Side-chain replacements in a nanobody modelled against EthR

An exposed alanine, offering nothing but a methyl group, lay on a helix of the target, with a pair of glutamates about one turn away. The target was EthR, an HTH-type transcriptional regulator from Nocardiaceae, and the binder was a nanobody, numbered here sequentially along its chain. All structures were predicted, and every effect came from comparing modelled interfaces, not from measurement.

Target sequence: MESAVRDGVDAGRSDKGELRRESILRALENLLETTTLHELNVRDISKAAGVTRSAFYFYFDNKAAAVSELSKAVDEEVAAASAIYSGGTDDPARQVGQMIGAVRDTWMRHPHLFRAMRDARSSDPGVDDLWNRGLEGFVEPVAAVIDSERESGRAPVGADSRMLALVLLESIARMGDRYWIGDQKAADVAAATQALCAVWMGSIYGRV

Starting binder sequence: EVQLVESGGGLVQAGGSLRLSCVASGINIKNDIMAWYRQPPGNERDWVATINRKIKLYADSVKGRFTVSRDNAKNTLYLQMNSLEPEDTATYYCWDAFHQIWGQGTLVTVSS

Computed backbone of the complex, before any changes:
Amino acid sequence: MESAVRDGVDAGRSDKGELRRESILRALENLLETTTLHELNVRDISKAAGVTRSAFYFYFDNKAAAVSELSKAVDEEVAAASAIYSGGTDDPARQVGQMIGAVRDTWMRHPHLFRAMRDARSSDPGVDDLWNRGLEGFVEPVAAVIDSERESGRAPVGADSRMLALVLLESIARMGDRYWIGDQKAADVAAATQALCAVWMGSIYGRV
Amino acid sequence: EVQLVESGGGLVQAGGSLRLSCVASGINIKNDIMAWYRQPPGNERDWVATINRKIKLYADSVKGRFTVSRDNAKNTLYLQMNSLEPEDTATYYCWDAFHQIWGQGTLVTVSS
């Protein structure tokens, strides 16, 4: 059980620990601009942060766990983008396009971090589990829109809405990892975006 | 009683500014994903801006002109609208993603 809530009067003690942890995360973020996660070791990160390797391991089990902590603000950005479709609309094609475009733009604003997050997931089952649970947090809002669209008659009855929502959300993340991490051609970035829009519209609303 | 109530709409000349407010009651909007949508007369509702904690996202049509913000102490969501254009004429709605509720809307009319 985590007692995450901090009392204001005890800020001095937690400030020292927080400053060390933040120093590690800032050093990691800077190193990731020029070096892949696979190439970094804890010694490099610790040296850049001005801490010992023992201090690193006090805060993080490994470098992948540190990347997962670093990514929390970007995760909030992805959450905000993903929620665009959850508001519903009379023009679902436009709203799906806005949502997918916002997610793509988030990926492309942080290409080094998203590459590191992909690498961290592949090397640490705990990080992969956290990622999967994070995606699952968007399933219910998307499923609720699909259900509402089915009830209104704008979308046909089809696959289970929760599983469809999960498949669709996974497709964005997978295509982001392949095409939106900053070293693909603009035409390929655009093609992936358009294909995702087509899959969302086709799978939710059916074909004409 | 759970509701979102928008205010601050009205008539404004092109190039002007307005600040919309969305006061929540019966719920706490702290840390909720909140958004502004707008419905131009005779058209579909369209996304304007979203806020999640410190993260703010904007539709391309309003980037650089509109700012979404939240005051947790007042349980209020804001939309600051600058450099208004006639195309911004719409009824503006606030929305809470977690509670899945909408406000009643506030009309903004931008004249030439």
């Amino acid at each position: 059980m985590e007692s995450a809530v901090r009392d204001g009067v005890d800020a001095g003690r937690s400030d020292k620990g927080e400053l060390r942890r933040e120093s590690i995360l800032r050093a990691l973020e800077n190193l990731l601009e020029t070096t892949t996660l696979h190439e970094l070791n804890v010694r490099d990160i610790s040296k850049a942060a001005g801490v010992t390797r023992s201090a690193f391991y006090f805060y993080f089990d490994n470098k992948a766990a540190a990347v997962s902590e670093l990514s929390k603000a970007v995760d909030e950005e992805v959450a905000a983008a993903s929620a665009i479709y959850s508001g519903g609309t009379d023009d679902p094609a436009r709203q799906v396009g806005q949502m997918i475009g916002a997610v793509r733009d988030t990926w492309m604003r942080h290409p080094h971090l998203f590459r590191a997050m992909r690498d961290a997931r592949s090397s640490d089952p705990g990080v992969d589990d956290l990622w999967n649970r994070g995606l699952e947090g968007f399933v219910e809002p998307v499923a609720a829109v699909i259900d509402s669209e089915r009830e209104s008659g704008r979308a046909p009855v089809g696959a289970d809405s929760r599983m469809l929502a999960l498949v669709l959300l996974e497709s964005i993340a997978r295509m982001g990892d392949r095409y939106w991490i900053g070293d693909q051609k603009a035409a390929d970035v655009a093609a992936a975006t358009q294909a995702l829009c087509a899959v969302w519209m086709g799978s939710i609303y059916g074909r004409v | 009683e759970v509701q979102l109530v928008e205010s601050g709409g009205g008539l404004v000349q092109a190039g002007g500014s307005l600040r919309l407010s969305c006061v929540a009651s019966g719920i706490n909007i702290k840390n909720d994903i909140m958004a502004w949508y707008r419905q131009p007369p005779g058209n579909e509702r369209d996304w304007v801006a979203t806020i999640n904690r410190k993260i703010k996202l904007y539709a391309d049509s309003v980037k650089g002109r509109f700012t979404v913000s939240r005051d947790n102490a007042k349980n209020t969501l804001y939309l600051q609208m600058n450099s208004l254009e006639p195309e911004d004429t719409a009824t503006y709605y606030c929305w809470d993603a977690f509670h899945q509720i909408w406000g009643q809307g506030t009309l903004v009319t931008v004249s030439s």

That alanine was the target's Ala80. The binder's CDR2 loop covered it and reached Glu76 and Glu77, while CDR3 lay near the target loop carrying Ser86 and Gly87. Each variant was compared with the parent sequence, meaning the best design up to that point.

Introducing Ile55Asp into the binder greatly lowered its predicted affinity. In CDR2, Ile55 had rested against the target's Glu76 and Glu77, whereas the variant could not be placed reliably. A carboxylate beside two others was probably repelled.

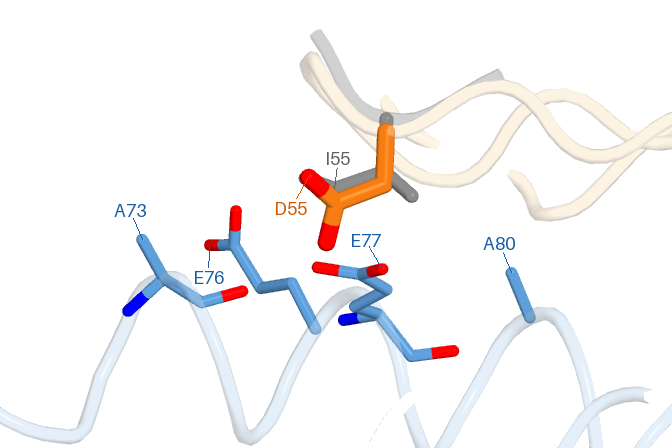
Ile55Asp laid onto the parent's pose near Glu76 and Glu77, with the old side chain gray, the new one orange and target residues blue. Dashes in these pictures mark polar contacts in a single prediction; only those that persist from model to model count as bonds in the text.

Thr50Tyr + Trp95Phe seemed, in the model, to diminish affinity sharply. Thr50 in CDR2 had touched the target's Ala80, and Trp95 in CDR3 had covered Ser86 and Gly87. No dependable pose emerged. Tyrosine may have crowded the helix, or the smaller phenylalanine may have covered too little of the loop.

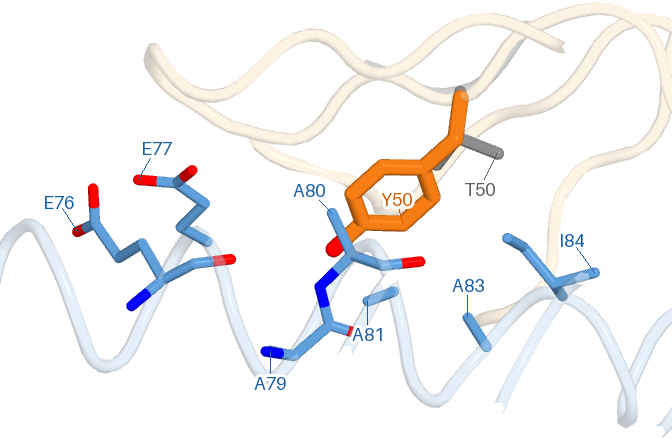
Thr50Tyr laid onto the parent's pose near the target's Ala80, Ala83 and Ile84.

The predicted effect of Ile55Asp + Leu57Pro was much weaker binding. Leu57 in CDR2 had lain across the target's Ala80 and Ala81, and the variant's position was uncertain. Proline could have distorted the backbone, but the aspartate had already been very costly alone, so proline's share remained unknown.

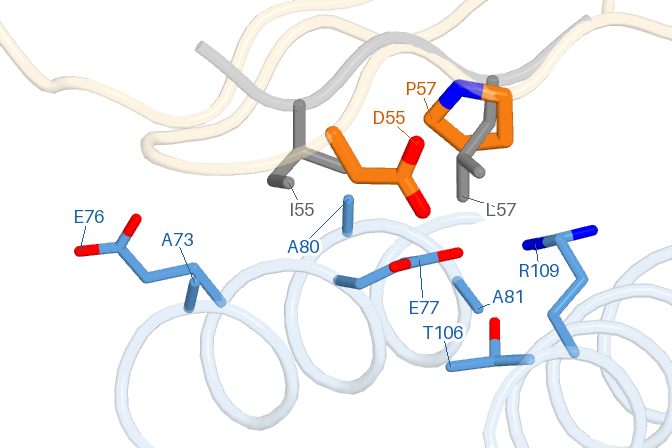
Ile55Asp + Leu57Pro laid onto the parent's pose near the target's Glu76, Glu77, Ala80 and Ala81.

Introducing Arg53Tyr lowered the computed affinity. Arg53 in CDR2 had both leaned on the target's Glu76 and formed a salt bridge with it. The tyrosine variant had no well-defined pose, which suggested that a large neutral side chain could not stand in for the positive charge.

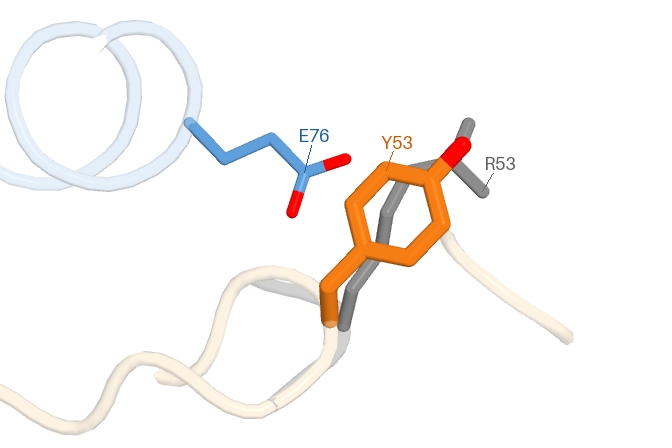
Arg53Tyr laid onto the parent's pose beside the target's Glu76.

Gln100Lys seemed to enhance the predicted affinity. In CDR3, Gln100 had only grazed the target's Ser86 and Ala144, whereas lysine formed a salt bridge with Glu140. Its long, positively charged side chain plausibly made use of a position that had contributed little. Lys100 entered the parent sequence.

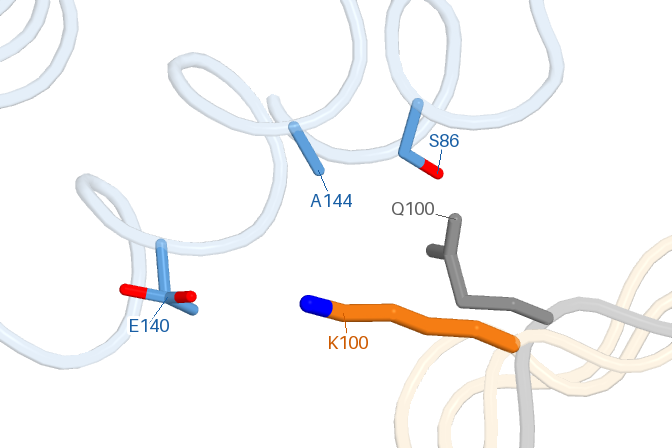
Gln100Lys with the target's Ser86, Glu140 and Ala144.

The modelled effect of Thr50Ser + Arg53Leu was that binding got far weaker, and no trustworthy pose remained. Serine lacked the methyl group that threonine could offer the target's Ala80, and leucine could not form a salt bridge with Glu76. The lost charge fitted the Arg53Tyr result, although either replacement could have contributed.

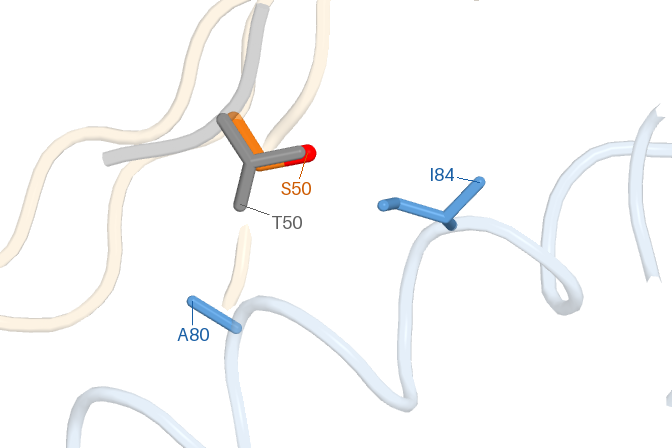
Thr50Ser near the target's Ala80 and Ile84.

Introducing Ile33Val + Arg53Pro cut the predicted affinity steeply. Ile33 in CDR1 had nestled against the target's Ala79 and Ala83, and the variant's placement was unresolved. Valine shortened that hydrophobic side chain, while proline removed the charge facing Glu76 and constrained CDR2. Their effects could not be separated.

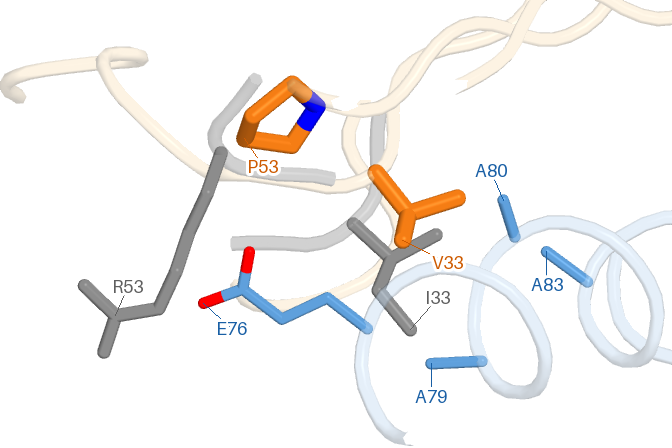
Ile33Val + Arg53Pro with the target's Glu76, Ala79 and Ala83.

Trp95Leu appeared to diminish the computed affinity. Where tryptophan had spread over the target's Ser86 and Gly87, leucine only brushed Gly87. Glycine leaves the backbone exposed, and a broad, flat ring probably covered that surface better than a short, branched chain could.

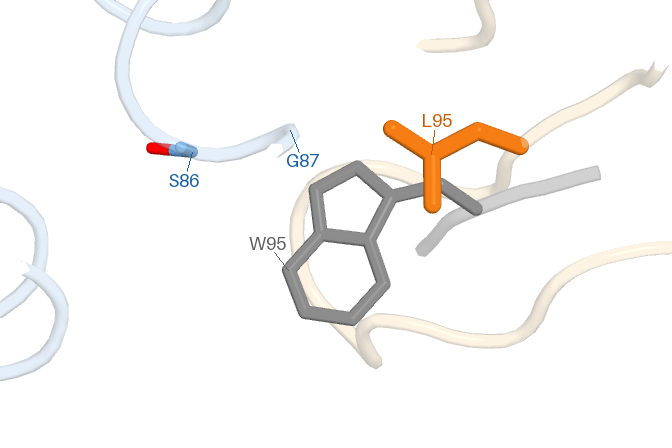
Trp95Leu beside the target's Ser86 and Gly87.

The expected effect of Ile33Gln + Thr50Ser was much weaker binding. The original residues had together covered the target's Ala79, Ala80 and Ala83, and the variant found no convincing pose. Alanine methyl groups cannot form hydrogen bonds, so a more polar surface may have suited them poorly, though neither replacement was tested alone.

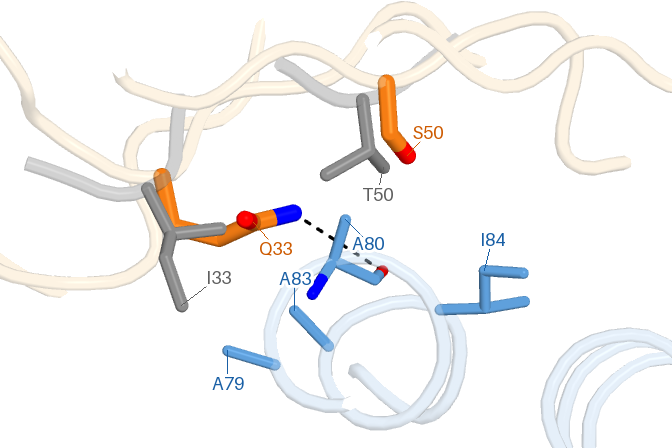
Ile33Gln + Thr50Ser with the target's Ala79, Ala80 and Ala83.

Introducing Leu57Tyr lowered the modelled affinity by a wide margin. Leucine had fitted against the target's Ala80 and Ala81, but with tyrosine the binder could not be positioned with any certainty. The longer, rigid ring and its hydroxyl may have been hard to accommodate so close to the helix.

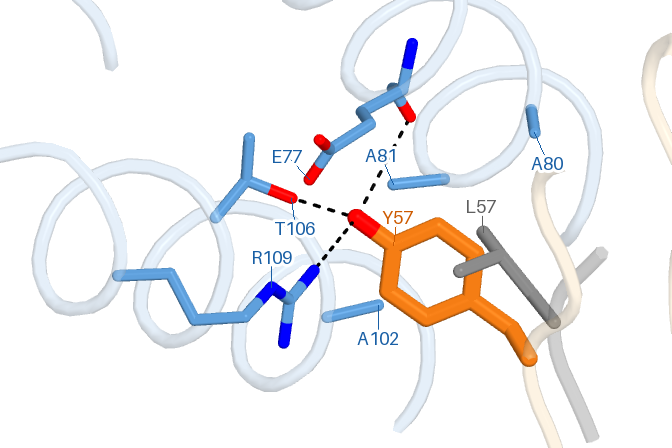
Leu57Tyr near the target's Ala80, Ala81 and Arg109.

Leu57Gln seemed to diminish the predicted affinity greatly, again leaving the pose in doubt. Glutamine is close to leucine in size, but it would have presented an amide to the target's Ala80 and Ala81. Taken with the tyrosine result, this suggested that the position needed a side chain both nonpolar and moderate in size.

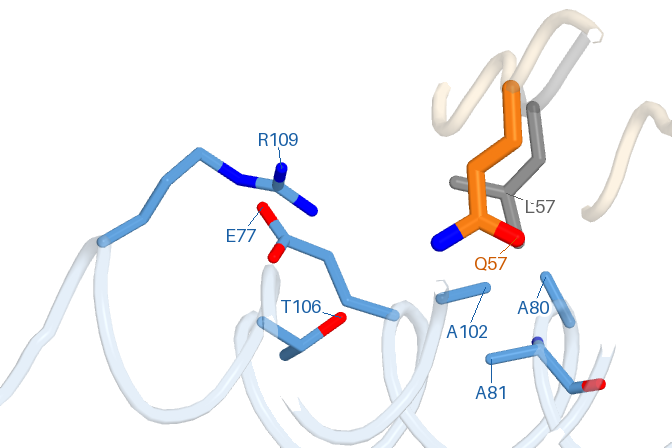
Leu57Gln near the target's Ala80, Ala81 and Arg109.

The computed effect of Asn52Tyr + Ile55Thr was stronger binding. Asn52 in CDR2 had touched the target's Ala80 and hydrogen-bonded to the backbone of Glu76; tyrosine instead lay against Glu76 and Ala79. Thr55 kept isoleucine's contacts with Glu76 and Glu77. The ring's packing may have outweighed the lost hydrogen bond, but neither replacement could be credited alone. Threonine's acceptance also suggested that aspartate's trouble at position 55 had been charge more than polarity. Both replacements were carried forward.

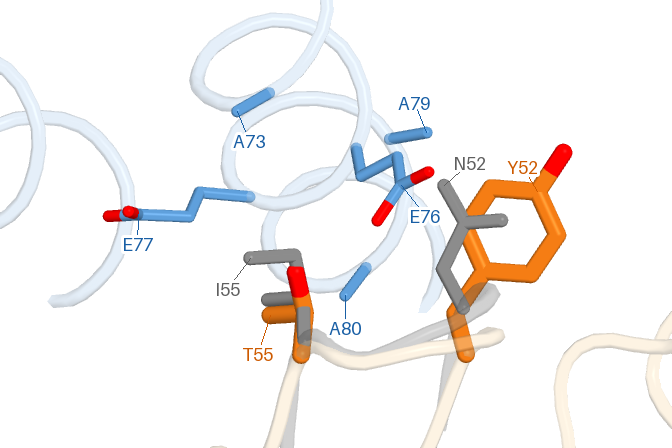
Asn52Tyr + Ile55Thr with the target's Glu76, Glu77, Ala79 and Ala80.

Introducing Lys56Glu + Ala97Asn raised the predicted affinity. Position 56 in CDR2 made no lasting contact with the target in either form. In CDR3, Ala97 had scarcely reached the target's Ser86, whereas asparagine hydrogen-bonded to it. That bond was a plausible source of the gain, though an indirect effect of the charge reversal could not be excluded. Both joined the parent sequence.

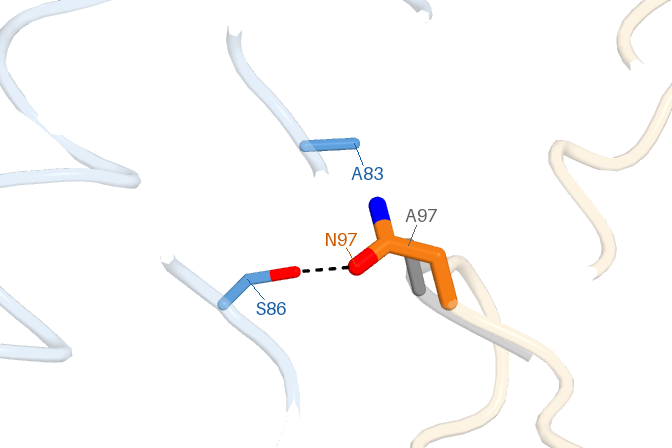
Ala97Asn near the target's Ala83 and Ser86.

Thr50Leu + Trp95Tyr seemed to diminish the modelled affinity severely. Leucine kept threonine's contact with the target's Ala80 and added Ala83, while tyrosine lay on Gly87 as tryptophan had in this parent. These contacts did not explain the loss, and they showed that touching more residues need not mean a better fit.

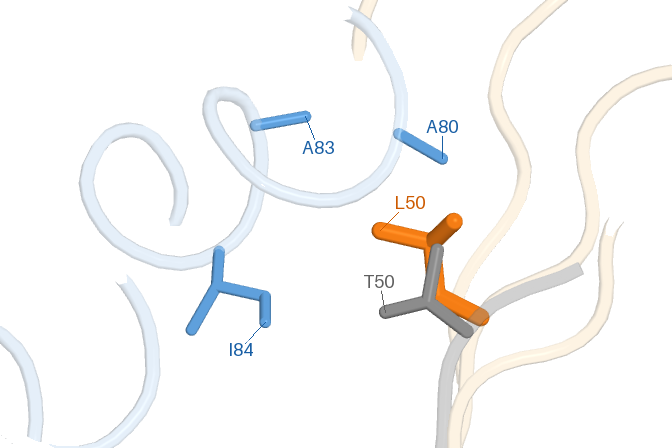
Thr50Leu with the target's Ala80, Ala83 and Ile84.

The predicted effect of Ile33Arg + Trp95Ala was far weaker binding, with no credible pose. Arginine put a long, charged side chain where isoleucine had met the target's Ala79 and Ala83, and alanine removed the ring that had covered Gly87. Either change could have disrupted the interface.

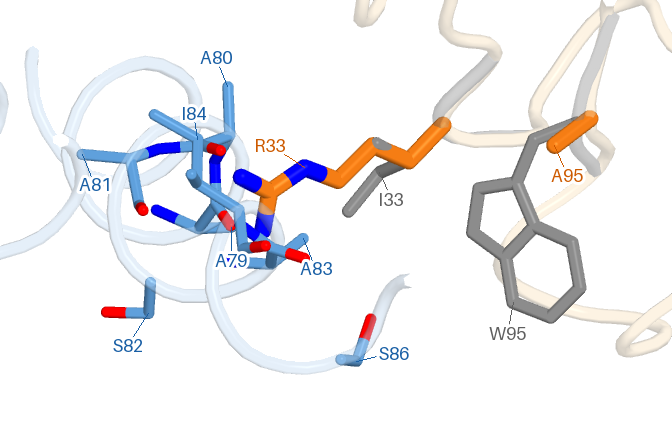
Ile33Arg + Trp95Ala laid onto the parent's pose near the target's Ala79, Ala83 and Ser86.

Introducing Phe98Asp raised the computed affinity. Neither side chain at this CDR3 position touched the target consistently, but contacts shifted elsewhere. The binder's framework gained hydrogen bonds from Tyr37 to the target's Ser86 and from Glu44 to the backbone of Asp90, while Trp95 left Gly87 and Asn97 lost its bond to Ser86. The benefit was presumably indirect, perhaps a slight reseating of the binder. Asp98 was kept.

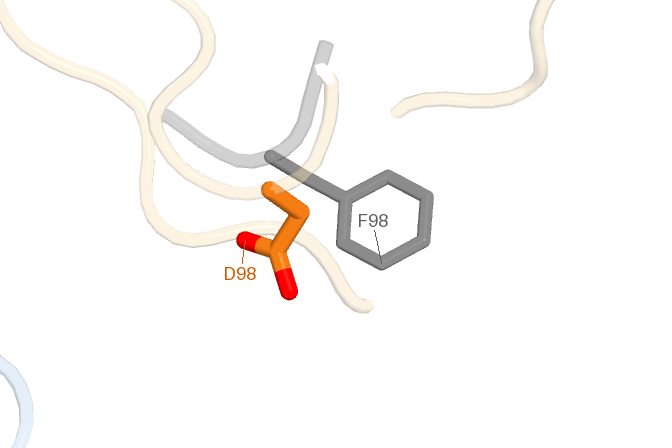
Phe98Asp, with no target residue close enough to be drawn.

The best design overall thus carried Asn52Tyr + Ile55Thr + Lys56Glu + Ala97Asn + Phe98Asp + Gln100Lys. It was predicted to bind far better than the starting design, with a confidently modelled interface.

Final binder sequence: EVQLVESGGGLVQAGGSLRLSCVASGINIKNDIMAWYRQPPGNERDWVATIYRKTELYADSVKGRFTVSRDNAKNTLYLQMNSLEPEDTATYYCWDNDHKIWGQGTLVTVSS

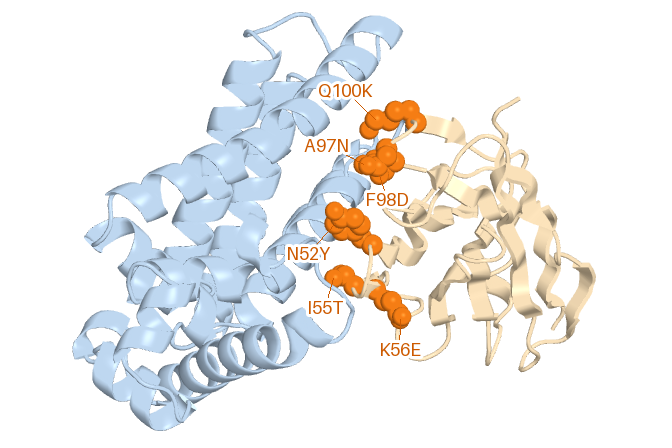
The whole final complex, with the target pale blue, the binder pale orange and side chains that differ from the start as orange spheres.

The predictions favored a close, largely nonpolar fit over the target's Ala79, Ala80, Ala81 and Ala83, supplied by the binder's Ile33, Thr50, Tyr52 and Leu57. The evidence was clearest for Leu57, since Ile33 and Thr50 were only changed alongside other residues. At the acidic end of this patch, they favored a positive Arg53 against Glu76 and a neutral residue at position 55, such as threonine, against Glu77.

Framework residues carried the rest of the final interface, although none of these was varied. The binder's Trp47 lay on the target's Ile84 and Gln98, Tyr37 hydrogen-bonded to Ser86 and the Ile84 backbone, and Glu44 met Asp90 and Asp91. Salt bridges joined the binder's Asp46 to Arg94 and its Lys63 to Asp105. In CDR3, the predictions preferred tryptophan at position 95, lysine at 100, aspartate at 98 and, tested only with Glu56, asparagine at 97, yet none of these was among the main final contacts.

Above all, the predictions favored avoiding a negative charge at binder position 55, loss of the positive charge at 53, bulky or polar side chains at 57, and a smaller residue at 95.